The target was a protein from ginger, Zingiber officinale, containing a helical domain of the bifunctional inhibitor/plant lipid transfer protein/seed storage family.

Target sequence: MTCADVRKIVGTSCVNYVTGKEAHASPTCCAAVHDLQARTPTTAMRRLVCNCLKTEATRIKNIQDQLLAALPGQCAVSLSFRLSVHIDCASIP

The binder was a nanobody of 115 residues, which began as: QVQLVESGGGLVQAGGSLRLSCAASGFTISTHNMYWYRQAPGKEREWVAAISKDGDRAEYADSVKGRFTISRDNAKNTVYLQMNSLKPEDTAVYYCYVYYDEKYWGQGTQVTVSA

Structure prediction before any mutation:
Amino acid sequence: MTCADVRKIVGTSCVNYVTGKEAHASPTCCAAVHDLQARTPTTAMRRLVCNCLKTEATRIKNIQDQLLAALPGQCAVSLSFRLSVHIDCASIP
Amino acid sequence: QVQLVESGGGLVQAGGSLRLSCAASGFTISTHNMYWYRQAPGKEREWVAAISKDGDRAEYADSVKGRFTISRDNAKNTVYLQMNSLKPEDTAVYYCYVYYDEKYWGQGTQVTVSA
Repeated sequence: MTCADVRKIVGTSCVNYVTGKEAHASPTCCAAVHDLQARTPTTAMRRLVCNCLKTEATRIKNIQDQLLAALPGQCAVSLSFRLSVHIDCASIP
Repeated sequence: QVQLVESGGGLVQAGGSLRLSCAASGFTISTHNMYWYRQAPGKEREWVAAISKDGDRAEYADSVKGRFTISRDNAKNTVYLQMNSLKPEDTAVYYCYVYYDEKYWGQGTQVTVSA
């Protein structure tokens, strides 16, 4: 799985939520989150996706870190770590 | 105060159909996206379907696309999951979910699909 694959899955579906333009993550955004979770059963795959998404995040103006941290709860995804624009992808399990 | 109550589960033969309902109270569903999840024995809870607050967008997990339909009736404050062409693999407890001010789950309804 490549960063191009990750970009295709996510697209811009979560942008309005993480920038505060929508109060709730859209169904399309949450479908993408679940698709990525299903495709990343290993630590190495999760770290790869983390780096891909971090690169994509640099292209998005005004991401609100609190909204990003709440995204797993919005989509009912359990993570053992907190999402942040400052995340160290090498440290995630 | 926020409560979700699922109903409509049961035992059905493979190829059969069931319609699940999720009655919401303590908030108005018209302002929120609504979700169905399921959990099979020994497995993690998995997403099944989502519907937008306006009802204009529905999304489905690949394993149920073409067989399941999520819908909403805002006047009854209720979300539905129509399940057709059921398979034994669909056997699970089905949960309604909403993120209102925090995470809210219903108690679940059992669906059992016999071969």

The site spanned two stretches of the target. One ran from a loop at His24, Ala25 and Ser26 into a helix bearing Pro27, Thr28, Cys30, Ala31 and His34. The other ran from helical residues between Ala70 and Cys75 into a loop at Ala76 to Ser78. The starting nanobody met this surface with all three CDRs and its framework residues Tyr37, Trp47 and Trp105, numbered here sequentially rather than by an antibody scheme.

Every structure and change in binding that follows was computed, not measured.

## Round 1: S52D

The S52D variant was predicted to keep about the affinity of the template, our name for the best design so far. In CDR2, Ser52 rested against the target's Pro27, and aspartate did the same. The added charge found no new partner, and the starting design remained the template.

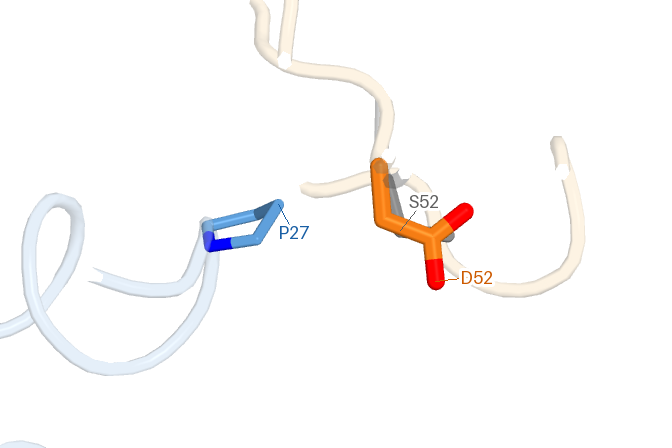
S52D beside the target's Pro27, with the old side chain in gray, the new one in orange and the target in blue. Dashes in these pictures mark polar contacts in a single prediction; the discussion ignores those that don't recur across predictions.

## Round 2: H32Y and R57T

The calculations placed H32Y with R57T above the template. In CDR1, tyrosine took over histidine's packing against the target's His24. In CDR2, Arg57 had hydrogen-bonded to the target's Thr28, whereas threonine only grazed that residue and Pro27. The larger ring may have suited His24, or a long, flexible arginine may have cost more than its bond repaid. Neither mutation was tested alone, and both were carried forward.

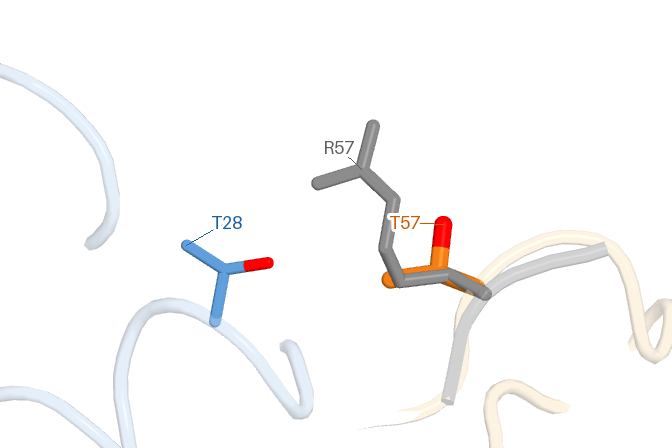
R57T beside the target's Thr28.

## Round 3: S52D

When S52D was made on the new template, predicted binding was poorer. Either side chain again lay against the target's Pro27, so the contacts did not explain the difference from round 1. Possibly the binder's Arg57, now gone, had offset the negative charge. Serine stayed.

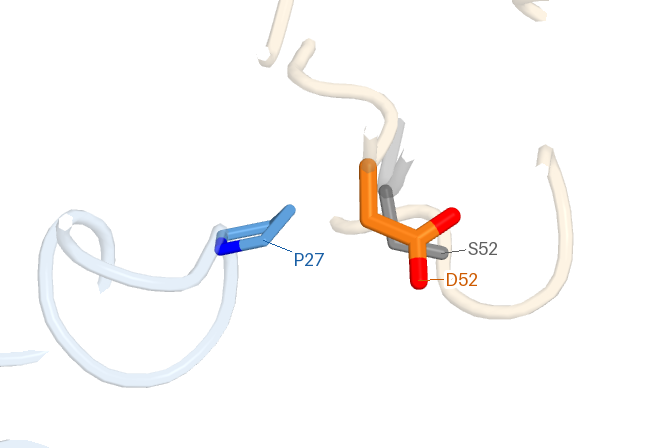
S52D with the target's Pro27.

## Round 4: Y35F

The binder with Y35F was predicted to outbind the template. Tyr35, in CDR1, had packed against the target's Cys30 and, in this template, hydrogen-bonded to the backbone of Ala25. Phenylalanine kept the packing and gave up the bond. Why might that help? A hydroxyl must shed water to enter an interface, and its bond here may not have covered that cost. Phe35 joined the template.

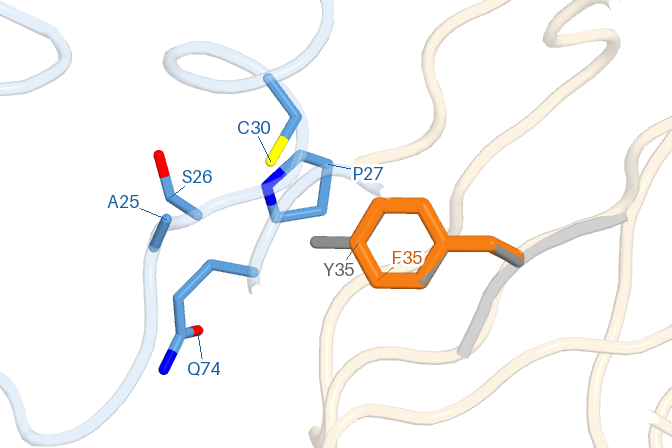
Y35F among the target's Ala25, Ser26, Pro27, Cys30 and Gln74.

## Round 5: Y100S

The Y100S variant was expected to gain affinity. This CDR3 position only brushed the target's His24, before and after, so the contacts offered no clear reason. Perhaps a bulky ring with so little to do was a burden on the loop. Ser100 was carried forward.

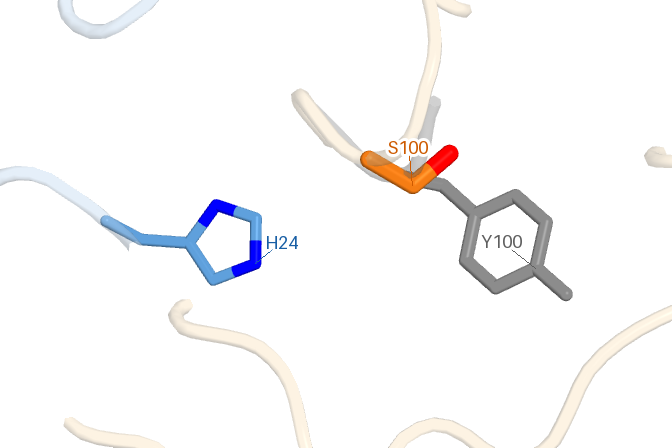
Y100S near the target's His24.

## Round 6: S52T

Modelling put S52T below the template. Threonine preserved serine's contact with the target's Pro27, as well as its hydroxyl, but added a methyl group close to the backbone. That branch may have fitted awkwardly beside the proline ring, though the contacts showed no change. The mutation was dropped.

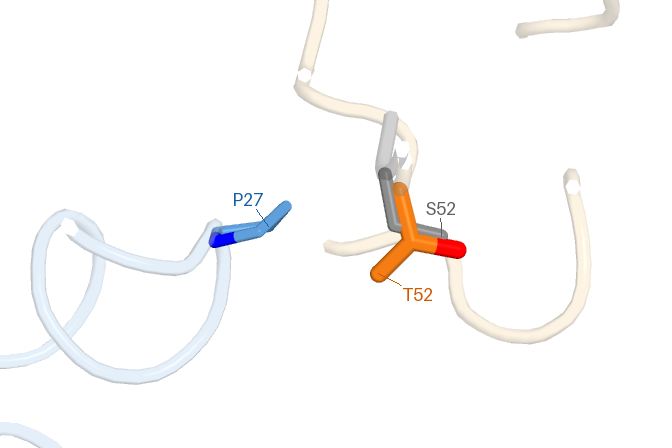
S52T next to the target's Pro27.

## Round 7: N33Y and S100T

With N33Y and S100T, binding was predicted to be far poorer. Asn33, in CDR1, had hydrogen-bonded to the target's Ala25 backbone and leaned on Pro27. Tyrosine spread across the target from His24 to Pro27 but lost that bond, and the binder's Ser52 lost its own contact with Pro27. Meanwhile, the binder's Thr100 gained a backbone hydrogen bond to the target's His24. The large ring plausibly disrupted a close fit, although the two effects could not be separated. Neither mutation was kept.

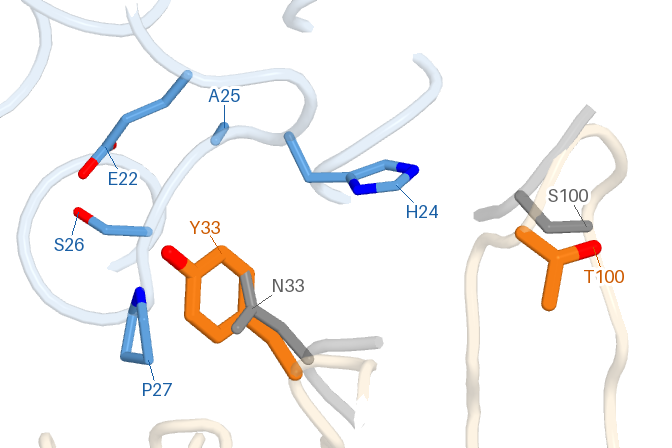
N33Y and S100T with the target's Glu22 and His24 through Pro27.

## Round 8: T31D, Y32H and S100L

The binder carrying T31D, Y32H and S100L underperformed the template in the predictions. Its position 31 remained at the fringe of the target's His24, position 32 exchanged packing on that histidine for a hydrogen bond, and Leu100 made no lasting contact with the target. Tyrosine's packing may have been worth more than the bond, or an unpartnered leucine may have been a liability. All three were set aside.

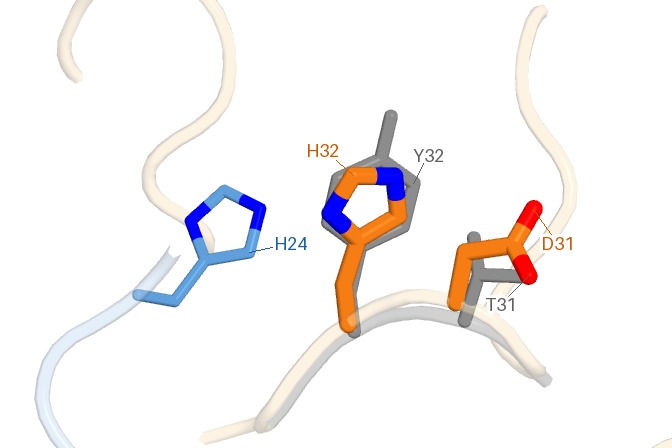
Y32H and T31D around the target's His24.

## Round 9: N33T, S100K and K103R

The variant combining N33T, S100K and K103R was computed to gain affinity. Thr33 kept both of asparagine's roles, bonding to the target's Ala25 backbone and touching Pro27. Lys100, like serine, hardly reached the target's His24. In CDR3, Arg103 still lay against the target's Gly73 and added a hydrogen bond to the backbone of Val77.

Elsewhere, the binder's Thr57 settled onto the target's Pro27, and its Tyr99 onto the target's Ala70. Arginine's reach and hydrogen-bond donors suit an exposed backbone, which may have contributed, but no single mutation could be credited. All three entered the template.

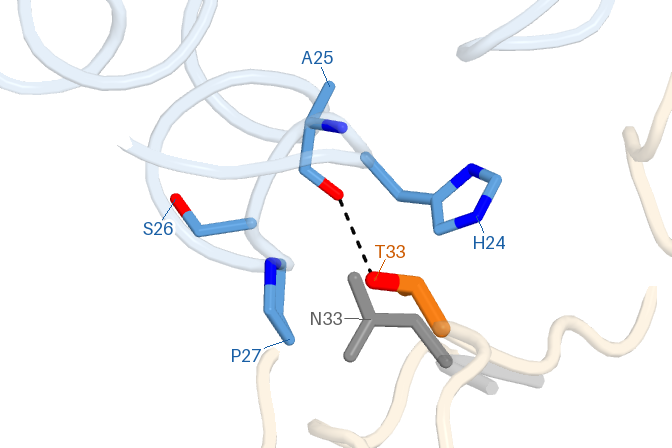
N33T beside the target's His24, Ala25, Ser26 and Pro27.

## Round 10: F35L and E59Q

The calculations ranked F35L with E59Q far below the template. Leu35 still touched the target's Cys30. In CDR2, Gln59 reproduced glutamate's packing against the target's Pro27, Thr28 and Ala31, along with the hydrogen bond to Thr28. The contacts therefore left the drop unexplained. Losing a flat aromatic face, a charged hydrogen-bond acceptor or both could have mattered. The template stood.

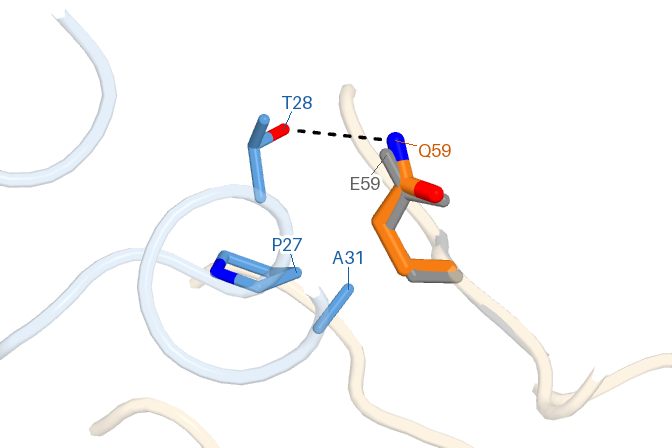
E59Q with the target's Pro27, Thr28 and Ala31.

## Round 11: F35I, S52F and Y99E

Once F35I, S52F and Y99E were made, expected binding was much poorer. In the template, these positions had met the target at Cys30, at Pro27, and across Ala70, Gly73 and Gln74, respectively. The variant could not be placed reliably, so its contacts were unknown. Removing two rings from the interface while adding one beside Pro27 may have spoiled the fit. None was retained.

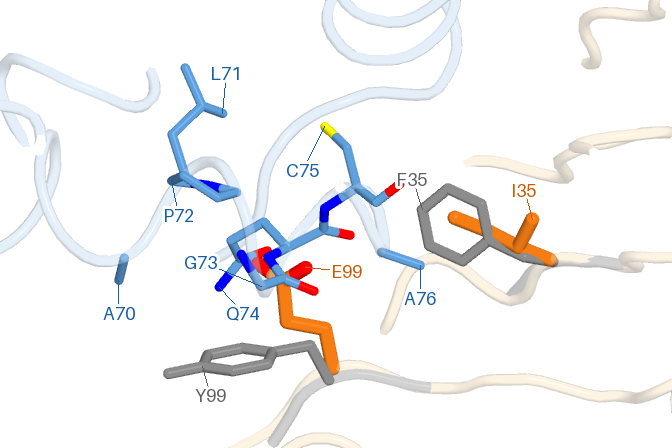
Y99E and F35I, laid onto the template's pose, with the target's Ala70 through Ala76.

## Round 12: Y32I and T57S

The binder with Y32I and T57S was predicted to fall short of the template. Ile32 still met the target's His24, but without an aromatic face to offer it. Ser57, lacking threonine's methyl group, scarcely reached the target's Pro27. Thinner packing at either spot could have accounted for the result, and both mutations were discarded.

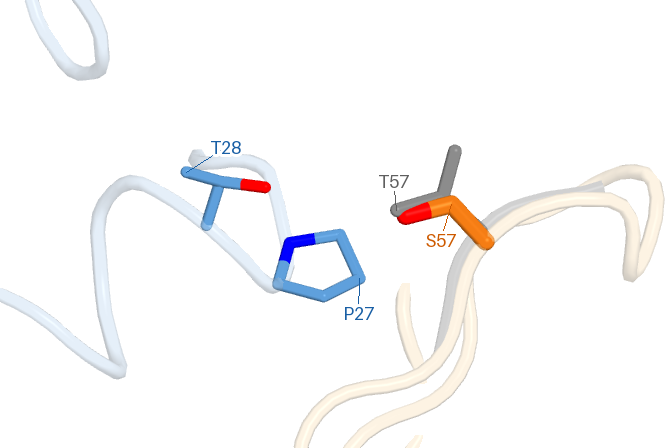
T57S near the target's Pro27 and Thr28.

## Round 13: Y32S and F35I

The Y32S and F35I variant was expected to lose a great deal of affinity. It removed the CDR1 rings that had rested on the target's His24 and Cys30, and no trustworthy binding arrangement emerged. Presumably a small serine and a branched isoleucine could not together replace those broad surfaces. The template was unchanged.

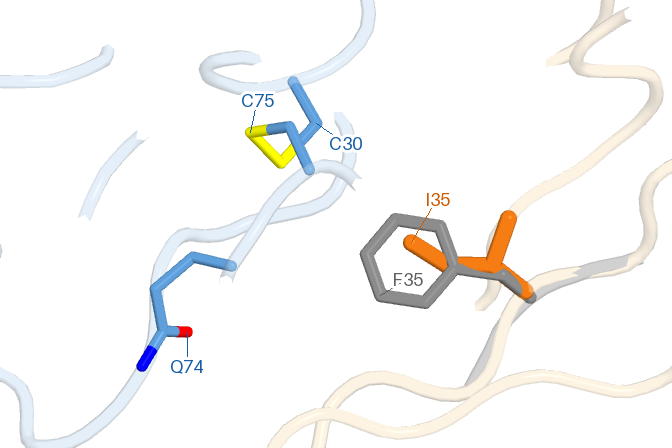
F35I, superimposed on the template's pose, with the target's Cys30, Gln74 and Cys75.

## Round 14: F35Y

Modelling placed F35Y far below the template. The restored tyrosine packed against the target's Cys30 and this time hydrogen-bonded to the backbone of Gln74, while the binder's Tyr99 lost contact with the target's Ala70. Here was round 4 in reverse, again as a single mutation. In both backgrounds the hydroxyl found a partner and was still disfavored, suggesting that this spot suited a wholly nonpolar ring. Phe35 stayed.

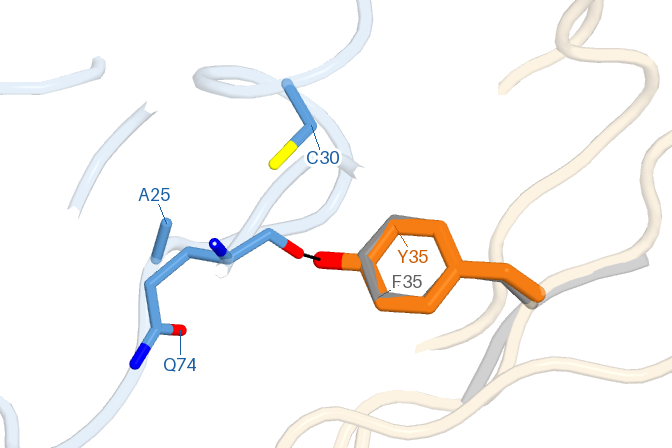
F35Y among the target's Ala25, Cys30 and Gln74.

## Round 15: T33S and S52Q

With T33S and S52Q in place, binding was predicted to be far weaker. Both original residues had touched the target's Pro27, and the binder's Thr33 had also bonded to the target's Ala25 backbone. The variant's position was too uncertain to read contacts from. Trimming one side chain and lengthening the other may have upset the fit around the proline, and neither was adopted.

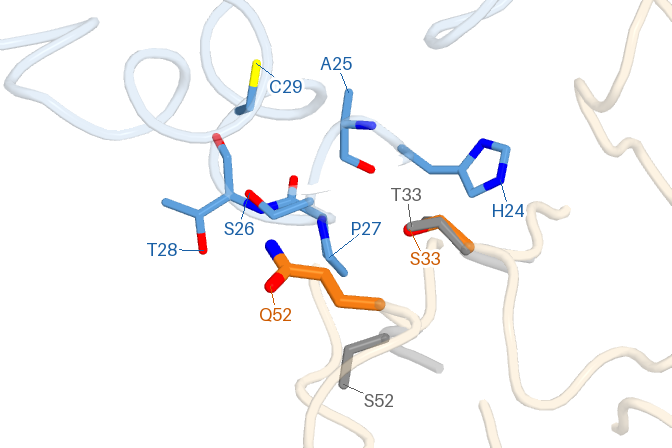
T33S and S52Q, overlaid on the template's pose, with the target's His24 through Cys29.

## Round 16: S52F and T57D

The binder with S52F and T57D trailed the template by a wide margin in predicted binding. Two small, neutral residues that had lain against the target's Pro27 became a bulky ring and an acid. Crowding or a poorly accommodated charge were plausible causes, but there was no dependable model of the complex to check them against. The template was kept.

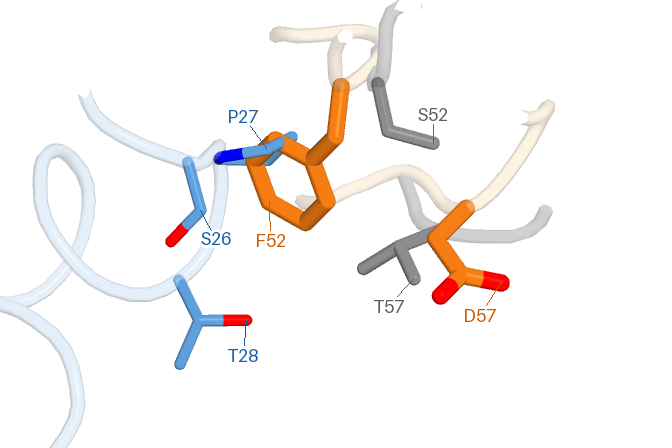
S52F and T57D, laid onto the template's pose, with the target's Ser26, Pro27 and Thr28.

## The resulting design

The best design overall came from round 9, and differed from the start by H32Y, N33T, Y35F, R57T, Y100K and K103R. It was predicted to bind far better than the starting nanobody, and its interface was modelled with confidence.

Final sequence: QVQLVESGGGLVQAGGSLRLSCAASGFTISTYTMFWYRQAPGKEREWVAAISKDGDTAEYADSVKGRFTISRDNAKNTVYLQMNSLKPEDTAVYYCYVYKDERYWGQGTQVTVSA

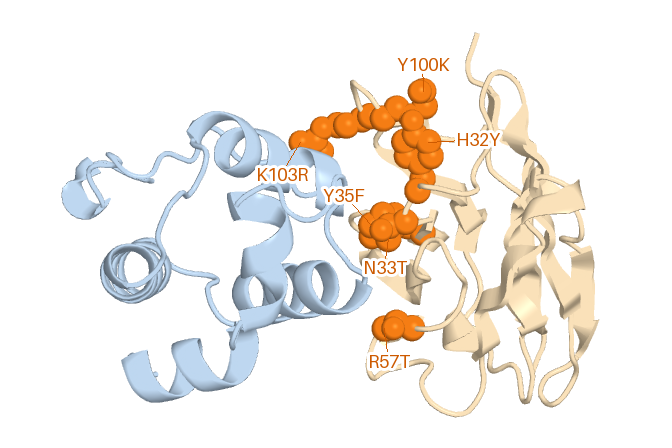
The whole final complex, with the target in pale blue, the binder in pale orange and the side chains that differ from the start as orange spheres.

So what did this target want from a binder? Most clearly, the predictions favored phenylalanine at binder position 35, against the target's Cys30. Around the target's Pro27, they favored small, neutral side chains: Ser52, Thr57 and Thr33, the last also bonding to the target's backbone. Tyr32 against the target's His24 and Arg103 reaching the target's Val77 belonged to favored combinations, though neither was isolated. Binder position 100 made little contact and did better with serine than tyrosine.

The rest of the interface lay with the binder's aromatic Tyr37, Trp47, Tyr97, Tyr99 and Trp105, together with Ala50 and Glu59. Of these, only Glu59 and Tyr99 were mutated, each alongside other changes, so their individual needs remained open.

The predictions argued against a hydroxyl on the ring at position 35 and against added bulk at 52. They also disfavored combinations that put a large ring at 33 or stripped the rings from 32 or 35. An extra hydrogen bond was no guarantee of better predicted binding, and the favored design was one that preserved close packing around the target's Pro27 and Cys30.